Scientist: The chemical problem here is a greasy patch with charges around its rim. A binder has to cover the oily part with oily side chains and still give its own charged groups suitable partners. The target is a DUF473 domain-containing protein from Methanosarcinaceae, and the binder is a nanobody, a single antibody domain. These are the sequences, each numbered straight along its chain.

Target: MEYIALTGIADSVIEILKKHELRTLEIRNPQNFFGVLGLNAGDSVLLTSTSLQDLTDGTSGLIAKVIQKEISVHSFVSSNDLYIEERETLSARIQLECRHMARVRSVISNEIGKPVRVDARDISCYEAR

Starting nanobody: QVQLVESGGGLVQAGGSLRLSCAASGSDFSDMVMGWYRQAPGKQRELVAVIFWDGKTNYADSVEGRSTISSDNAKNTVYLQLSSLKPEDTAVYYCNAMEDDPEDQDEILLYWGQGTQVTVSS

This is the structural model for those sequences.
Amino acid sequence: MEYIALTGIADSVIEILKKHELRTLEIRNPQNFFGVLGLNAGDSVLLTSTSLQDLTDGTSGLIAKVIQKEISVHSFVSSNDLYIEERETLSARIQLECRHMARVRSVISNEIGKPVRVDARDISCYEAR
Amino acid sequence: QVQLVESGGGLVQAGGSLRLSCAASGSDFSDMVMGWYRQAPGKQRELVAVIFWDGKTNYADSVEGRSTISSDNAKNTVYLQLSSLKPEDTAVYYCNAMEDDPEDQDEILLYWGQGTQVTVSS
Repeated sequence: MEYIALTGIADSVIEILKKHELRTLEIRNPQNFFGVLGLNAGDSVLLTSTSLQDLTDGTSGLIAKVIQKEISVHSFVSSNDLYIEERETLSARIQLECRHMARVRSVISNEIGKPVRVDARDISCYEAR
Repeated sequence: QVQLVESGGGLVQAGGSLRLSCAASGSDFSDMVMGWYRQAPGKQRELVAVIFWDGKTNYADSVEGRSTISSDNAKNTVYLQLSSLKPEDTAVYYCNAMEDDPEDQDEILLYWGQGTQVTVSS
């Protein structure tokens, strides 16, 4: 089954999702931000602590359902000795509901600056042993 | 130097249609995510639609089924077709381009147009 993958997600965050089943994450990493742009409410997403560079077949991940996402545009003022500057930035918040585990079968796309896509198969949630 | 110029806004009756255009220049857009955002008075700017460099699209729930984003890569132009327009679609519509910052992999470079006003009368 094809998923957008969010990579480099701290193990502690993934364990919190498993334990509490519903969690909102703030996404700041550009690679993951582009992934979130490709997600809608109701979609499933793969989360892994494995980095983009190390992602390969056999990588384990948590499958979560996207309950809600929010893309926000923020303006802020920055200043220094030379000038005052108004800047815009984007943020993504994504509310996730834990579903099950999966194992990557193949990496479909992993180009830097683009959504990461994988093909993965479902595995038993408690197959960790 | 990236420049984004929107056009096609205007006044339209509820139930009507408009096509917004965004002419892009000053860079290679083949690796960028292009999109449309909108901002109604007193509200935060919100996503409407994005189109990825491979042609995949994603839409905000509020416009799904009533909008189509498309691109003409030969002209470096992105379009947003709006249909079945409602008064709540009244906003300034902004073209956006996004790319990974080559000098800081933790940053996204954002480019915005000046905006085009869409007003939907009841």

Colleague: On the target, F33, F34, L37 and L90 form the greasy centre, with I71 and V73 beside them. K114 and R117 bring positive charge, and E88 brings negative. The starting nanobody lays M98, I108 and L110 of CDR3 over the centre, while its D31 pairs with the target's K114 and its R45 with E88. Keep in mind that the structures and the binding effects we discuss are all computed, never measured. The starting nanobody is our first reference.

Scientist: Take D100G, I108D and L110I together, all in CDR3. Does binding to the target get worse or better with this mutant?

Colleague: Much worse, most likely. In the reference, D100 sits against the target's G113, I108 against P30, F33 and F34, and L110 against T89 and L90. For the mutant, the model gives no trustworthy placement of any of the three. I108D probably hurts, since it puts a charge where the target is greasy, but the three changes can't be separated.

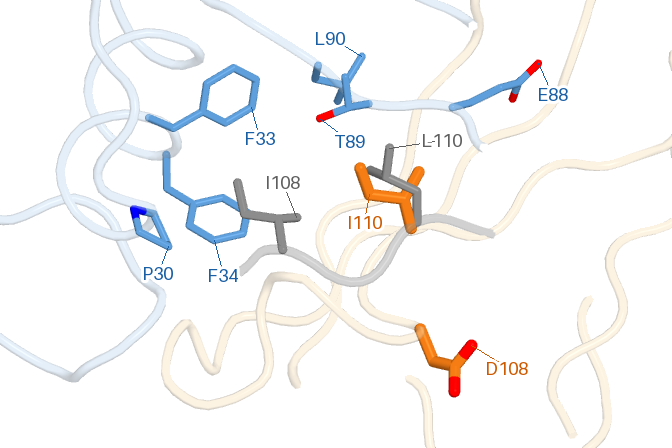
The I108D and L110I changes near target residues P30, F33, F34, E88, T89 and L90, with the mutant laid onto the earlier design's pose; old side chains are gray, new ones orange and the target's residues blue. Dashes in these pictures mark polar contacts in a single prediction; a bond that most other predictions lack is treated as absent in the text.

Scientist: Next is D106N, also in CDR3, which removes a negative charge. Up, down or flat: binding after this change?

Colleague: Flat, by prediction. D106 only grazes the target's P30, and N106 does the same. The charge has no partner there, which probably explains why losing it matters so little. The reference stays.

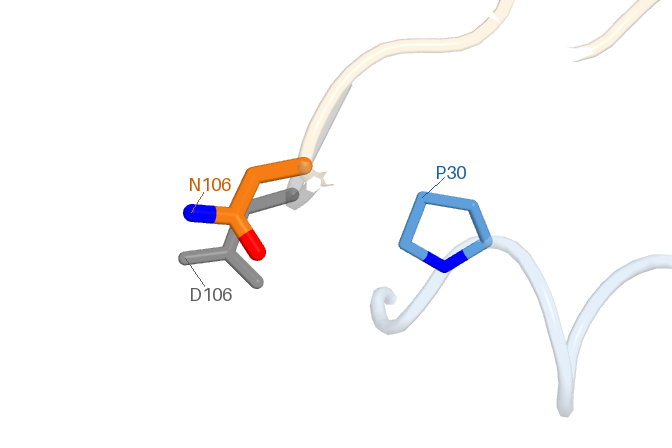
D106N beside the target's P30.

Scientist: I108L keeps the side chain greasy and the same size, but branches it differently. Does the mutant lose affinity for the target?

Colleague: No, affinity is predicted to be preserved. L108 rests on the target's P30, F33 and F34, just as I108 does. Both are oily and equally large, so an even result is reasonable. The reference keeps I108.

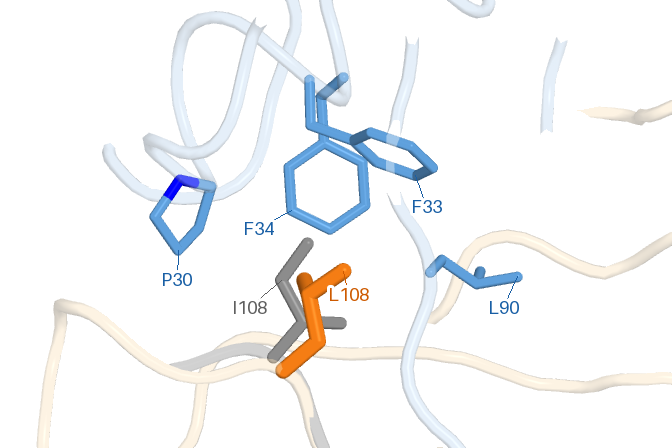
I108L among target residues P30, F33, F34 and L90.

Scientist: I need a binder at least as good as the reference. Does M98V, a shorter greasy side chain in CDR3, clear that bar?

Colleague: Yes, it is predicted to match it, though not to beat it, so M98 stays. M98 covers the target's F34, L37 and L90, and V98 keeps only F34. Elsewhere, N58 gains a hydrogen bond to the backbone of the target's G38, while W112 moves off E88. These gains and losses may roughly cancel.

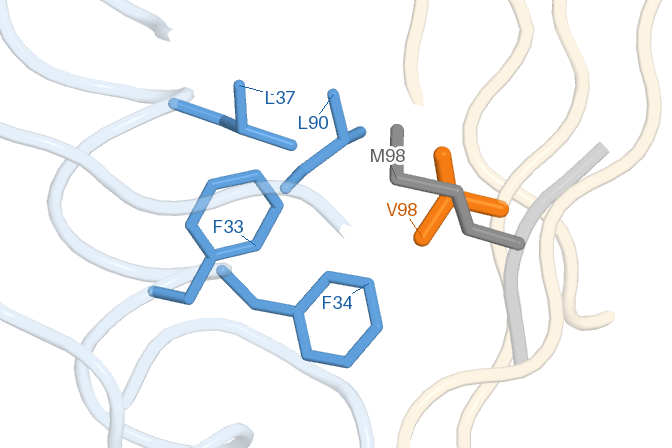
M98V with target residues F33, F34, L37 and L90.

Scientist: Now three changes at once: D28S in CDR1, with E99K and D100I in CDR3. Is binding predicted to get worse or better?

Colleague: Better, most likely, and by a wide margin. All three changes carry forward into a new reference. Residue 28 has no steady contact with the target before or after, and residue 99 just brushes F34 either way. D100 touched only G113, whereas I100 lies against P30, Q31, F34, I112 and G113. The salt bridge to the target's K114 also passes from D31 to D54. The wider greasy contact of I100 is a likely contributor, but the mutant doesn't isolate it.

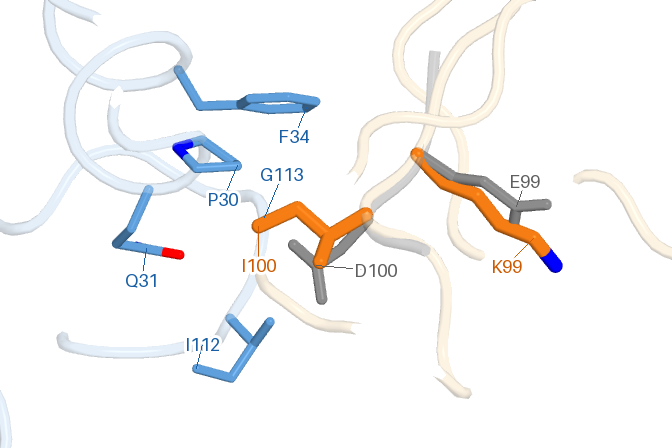
D100I and E99K near target residues P30, Q31, F34, I112 and G113.

Scientist: Then I100V, which trims that same CDR3 side chain by one carbon. Up, down or flat?

Colleague: Down, by prediction. V100 keeps the target's F34 and G113 but gives up P30, Q31 and I112. D54 also loses its salt bridge with K114, and N58 leaves L37, though it gains a hydrogen bond to that residue's backbone. The shorter side chain and the lost charge pair may both count. I100 stays.

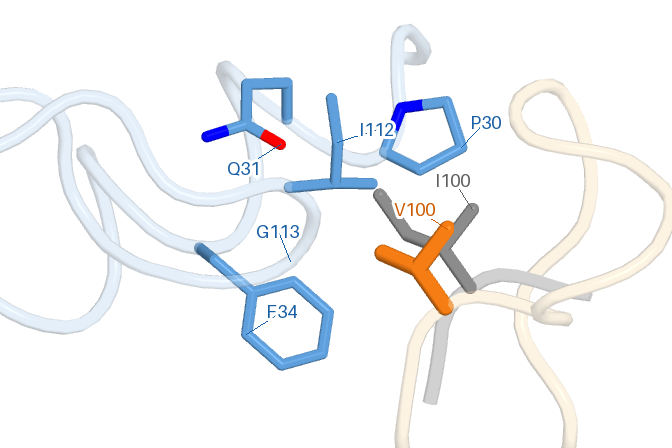
I100V with target residues P30, Q31, F34, I112 and G113.

Scientist: Moving to CDR2, F52Y, D54G and N58S come together. Does this mutant lose affinity for the target?

Colleague: Yes, some affinity is predicted to be lost, and the reference stands. Y52 still covers the target's L37 and P115, and adds G38 and a hydrogen bond to the backbone of F34. G54, however, has no steady contact, so the salt bridge between D54 and K114 is gone. S58 only skims N40 and K69, where N58 had hydrogen bonds to both. Losing those polar partners probably outweighs what Y52 adds, though no single change can be blamed.

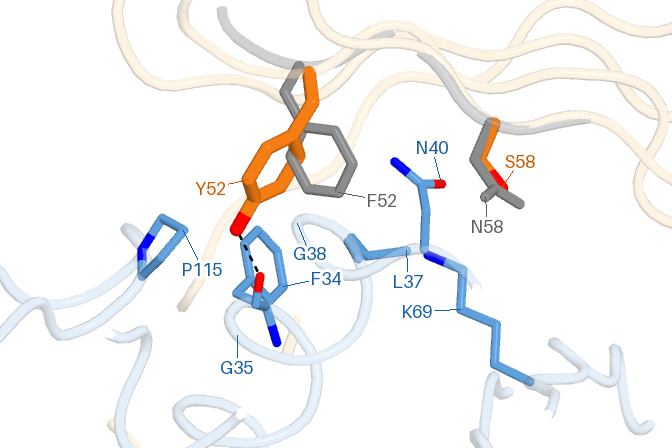
F52Y and N58S near target residues F34, G35, L37, G38, N40, K69 and P115, with the old binder laid onto the new pose.

Scientist: What about F52L and D54E in CDR2, combined with I100V in CDR3? Does that mutant at least equal the reference?

Colleague: No, it is predicted to fall short. L52 keeps the target's L37 but loses P115. E54, one carbon longer than D54, pairs with R117 instead of K114. V100 holds F34, I112 and G113 but not P30 or Q31. I100V also scores worse alone, so it may contribute here; the shares of the other two are unknown. None is kept.

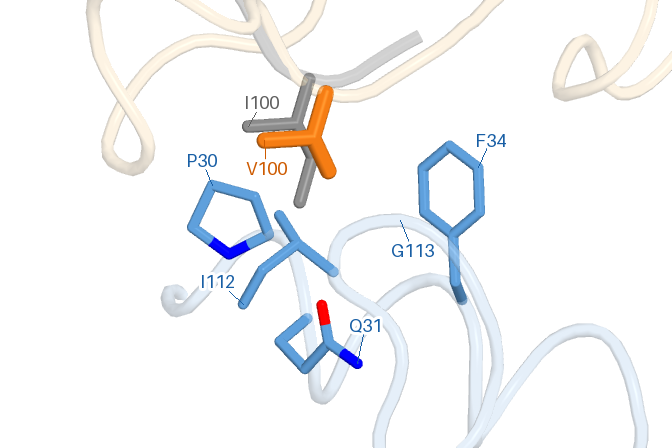
I100V, as part of this triple mutant, with target residues P30, Q31, F34, I112 and G113.

Scientist: Let's return to I108L, this time in the current reference, with S28, K99 and I100 in place. Worse or better?

Colleague: Better, most likely, so L108 joins the reference. Residue 108 itself touches the same target residues as before: P30, F33 and F34. The differences lie around it. F52 now reaches F34 and K114, and W53 forms a hydrogen bond to the backbone of G113, while N58 loses L37 and its bond to K69. In the starting nanobody this change came out even, so its value seems to depend on its neighbours.

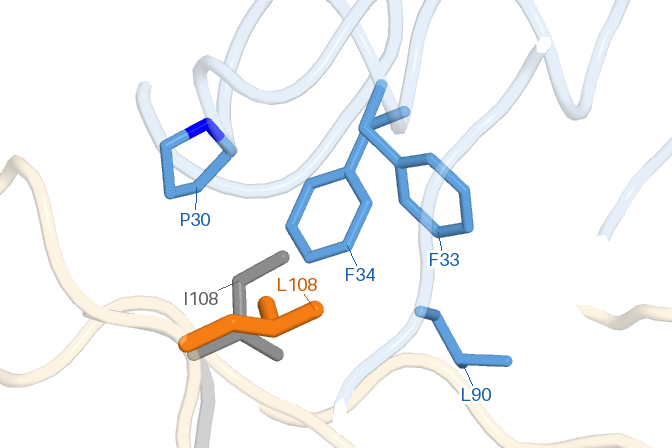
I108L in the newer background, with target residues P30, F33, F34 and L90.

Scientist: L110V makes another CDR3 side chain smaller. Is binding up, down or flat?

Colleague: Up, by prediction, and V110 is carried forward. The contacts don't explain it well. L110 rested on the target's T89 and L90, while V110 just grazes them and E88. M98 also lets go of L37. The one gain is a hydrogen bond from the backbone of Y59 to the target's N40.

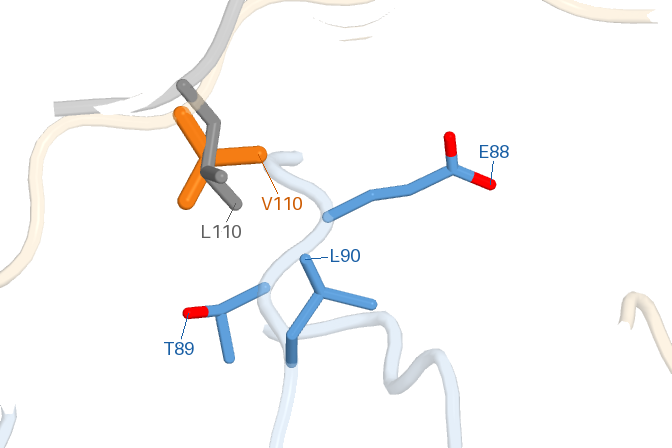
L110V beside target residues E88, T89 and L90.

Scientist: L108G strips the side chain from residue 108 altogether. Does the mutant lose affinity?

Colleague: Yes, a great deal of affinity is predicted to be lost. L108 covers the target's P30, F33 and F34, and G108 merely brushes P30. W53 also loses its hydrogen bond to the backbone of G113. Glycine has no side chain to cover the two phenylalanines, which is the likely reason. L108 stays.

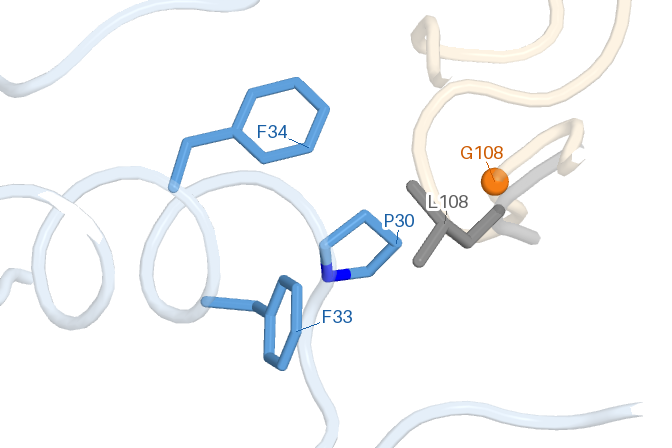
L108G with target residues P30, F33 and F34.

Scientist: I100T puts a small, partly polar side chain at that CDR3 position. Does it clear the bar set by the reference?

Colleague: Yes, it is predicted to match it, but without a gain, so I100 remains. That is a surprise from the contacts: I100 rests on the target's P30, Q31, F34 and I112, while T100 only skims three of them and misses Q31. I100V scored worse in an earlier background, so contact at this position is not a reliable guide by itself.

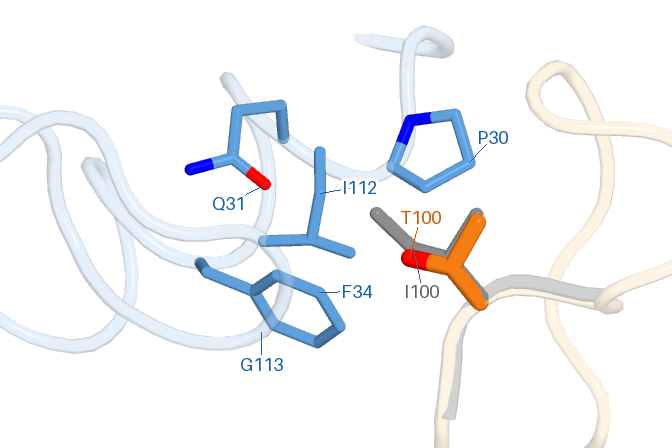
I100T with target residues P30, Q31, F34, I112 and G113.

Scientist: Consider V50L and N58E in CDR2 with L108W in CDR3. Worse or better?

Colleague: Far worse, most likely. In the reference, V50 sits on the target's L37, N58 makes hydrogen bonds to N40 and to the backbone of L37 and L39, and L108 covers P30, F33 and F34. The model can't place any of the three new side chains with confidence. Bulky tryptophan may not fit where leucine does, but the changes arrive together, so that is only a possibility. The reference holds.

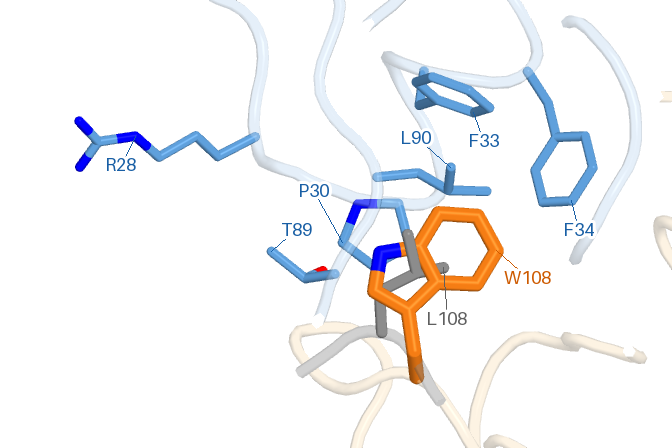
L108W near target residues R28, P30, F33, F34, T89 and L90.

Scientist: And D54Y in CDR2 with D106E and L108F in CDR3: up, down or flat?

Colleague: Down, by prediction. F108 still covers the target's P30, F33 and F34, and E106 grazes N29 and P30 just as D106 does. Y54 stays against K114 but, being uncharged, can't keep the salt bridge. W53 also loses its hydrogen bond to the backbone of G113. The missing charge pair is a plausible cause, not an isolated one. No change is kept.

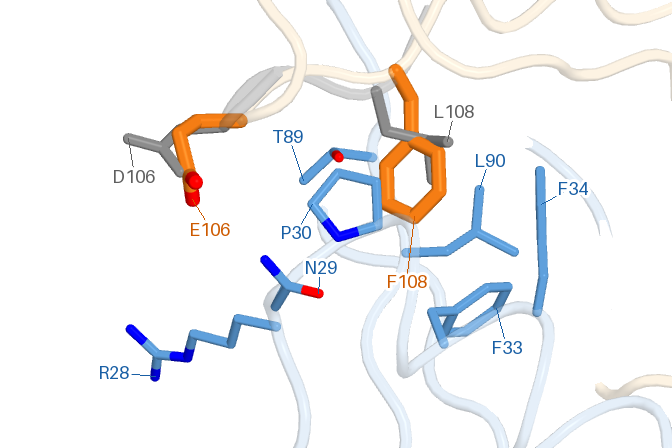
L108F and D106E with target residues R28, N29, P30, F33, F34, T89 and L90.

Scientist: E107R reverses a charge in CDR3. Does that mutant lose affinity for the target?

Colleague: No, affinity is predicted to be preserved. E107 scarcely meets the target's P30. R107 ends up near R87, a like charge, yet V110 settles against L90, which may offset it. E107 stays in the reference.

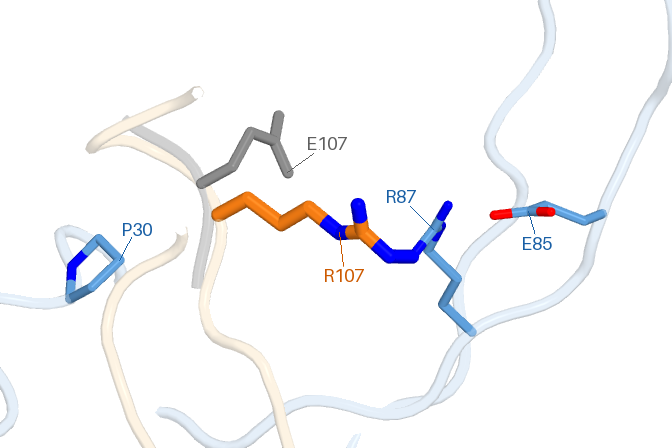
E107R near target residues P30, E85 and R87.

Scientist: So which design comes out best overall?

Colleague: The reference as it now stands: the starting nanobody plus D28S, E99K, D100I, I108L and L110V. It is predicted to bind far better than the start, though whether it binds at all is untested.

Best design: QVQLVESGGGLVQAGGSLRLSCAASGSSFSDMVMGWYRQAPGKQRELVAVIFWDGKTNYADSVEGRSTISSDNAKNTVYLQLSSLKPEDTAVYYCNAMKIDPEDQDELLVYWGQGTQVTVSS

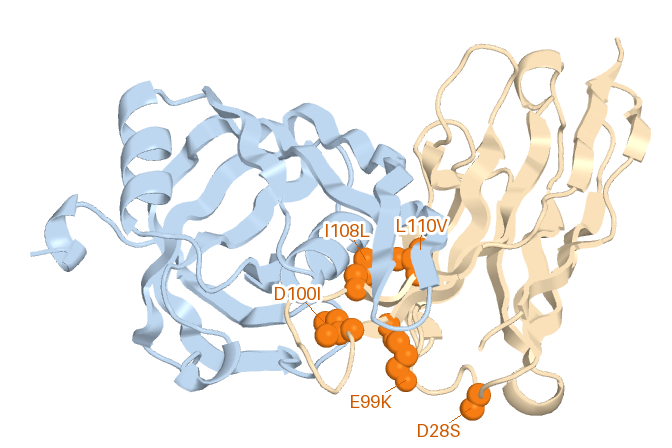
The whole complex, with the target in pale blue, the binder in pale orange, and the side chains that differ from the start as orange spheres.

Scientist: What does this target want from a binder, then?

Colleague: The predictions favor a mid-sized greasy side chain at 108, over the target's P30, F33 and F34. Leucine or isoleucine serves; glycine fails badly, and the mutants carrying aspartate, tryptophan or phenylalanine there all score worse, though in company with other changes. At 98, methionine and valine score alike, and at 110 valine is favored over leucine.

Position 100 is less clear. Isoleucine arrived with the largest gain, valine scores worse and threonine comes out even, so isoleucine is a sensible choice but not a proven need.

In CDR2, the predictions favor keeping D54 to pair with K114, N58 for its hydrogen bonds, and F52 over L37 and P115. Every mutant that alters them scores worse, but always with several changes at once. R45, facing E88, is untested. Positions 106 and 107 look tolerant, since D106N and E107R change little. Above all, avoid leaving the two phenylalanines uncovered, and be wary of placing a charge over them.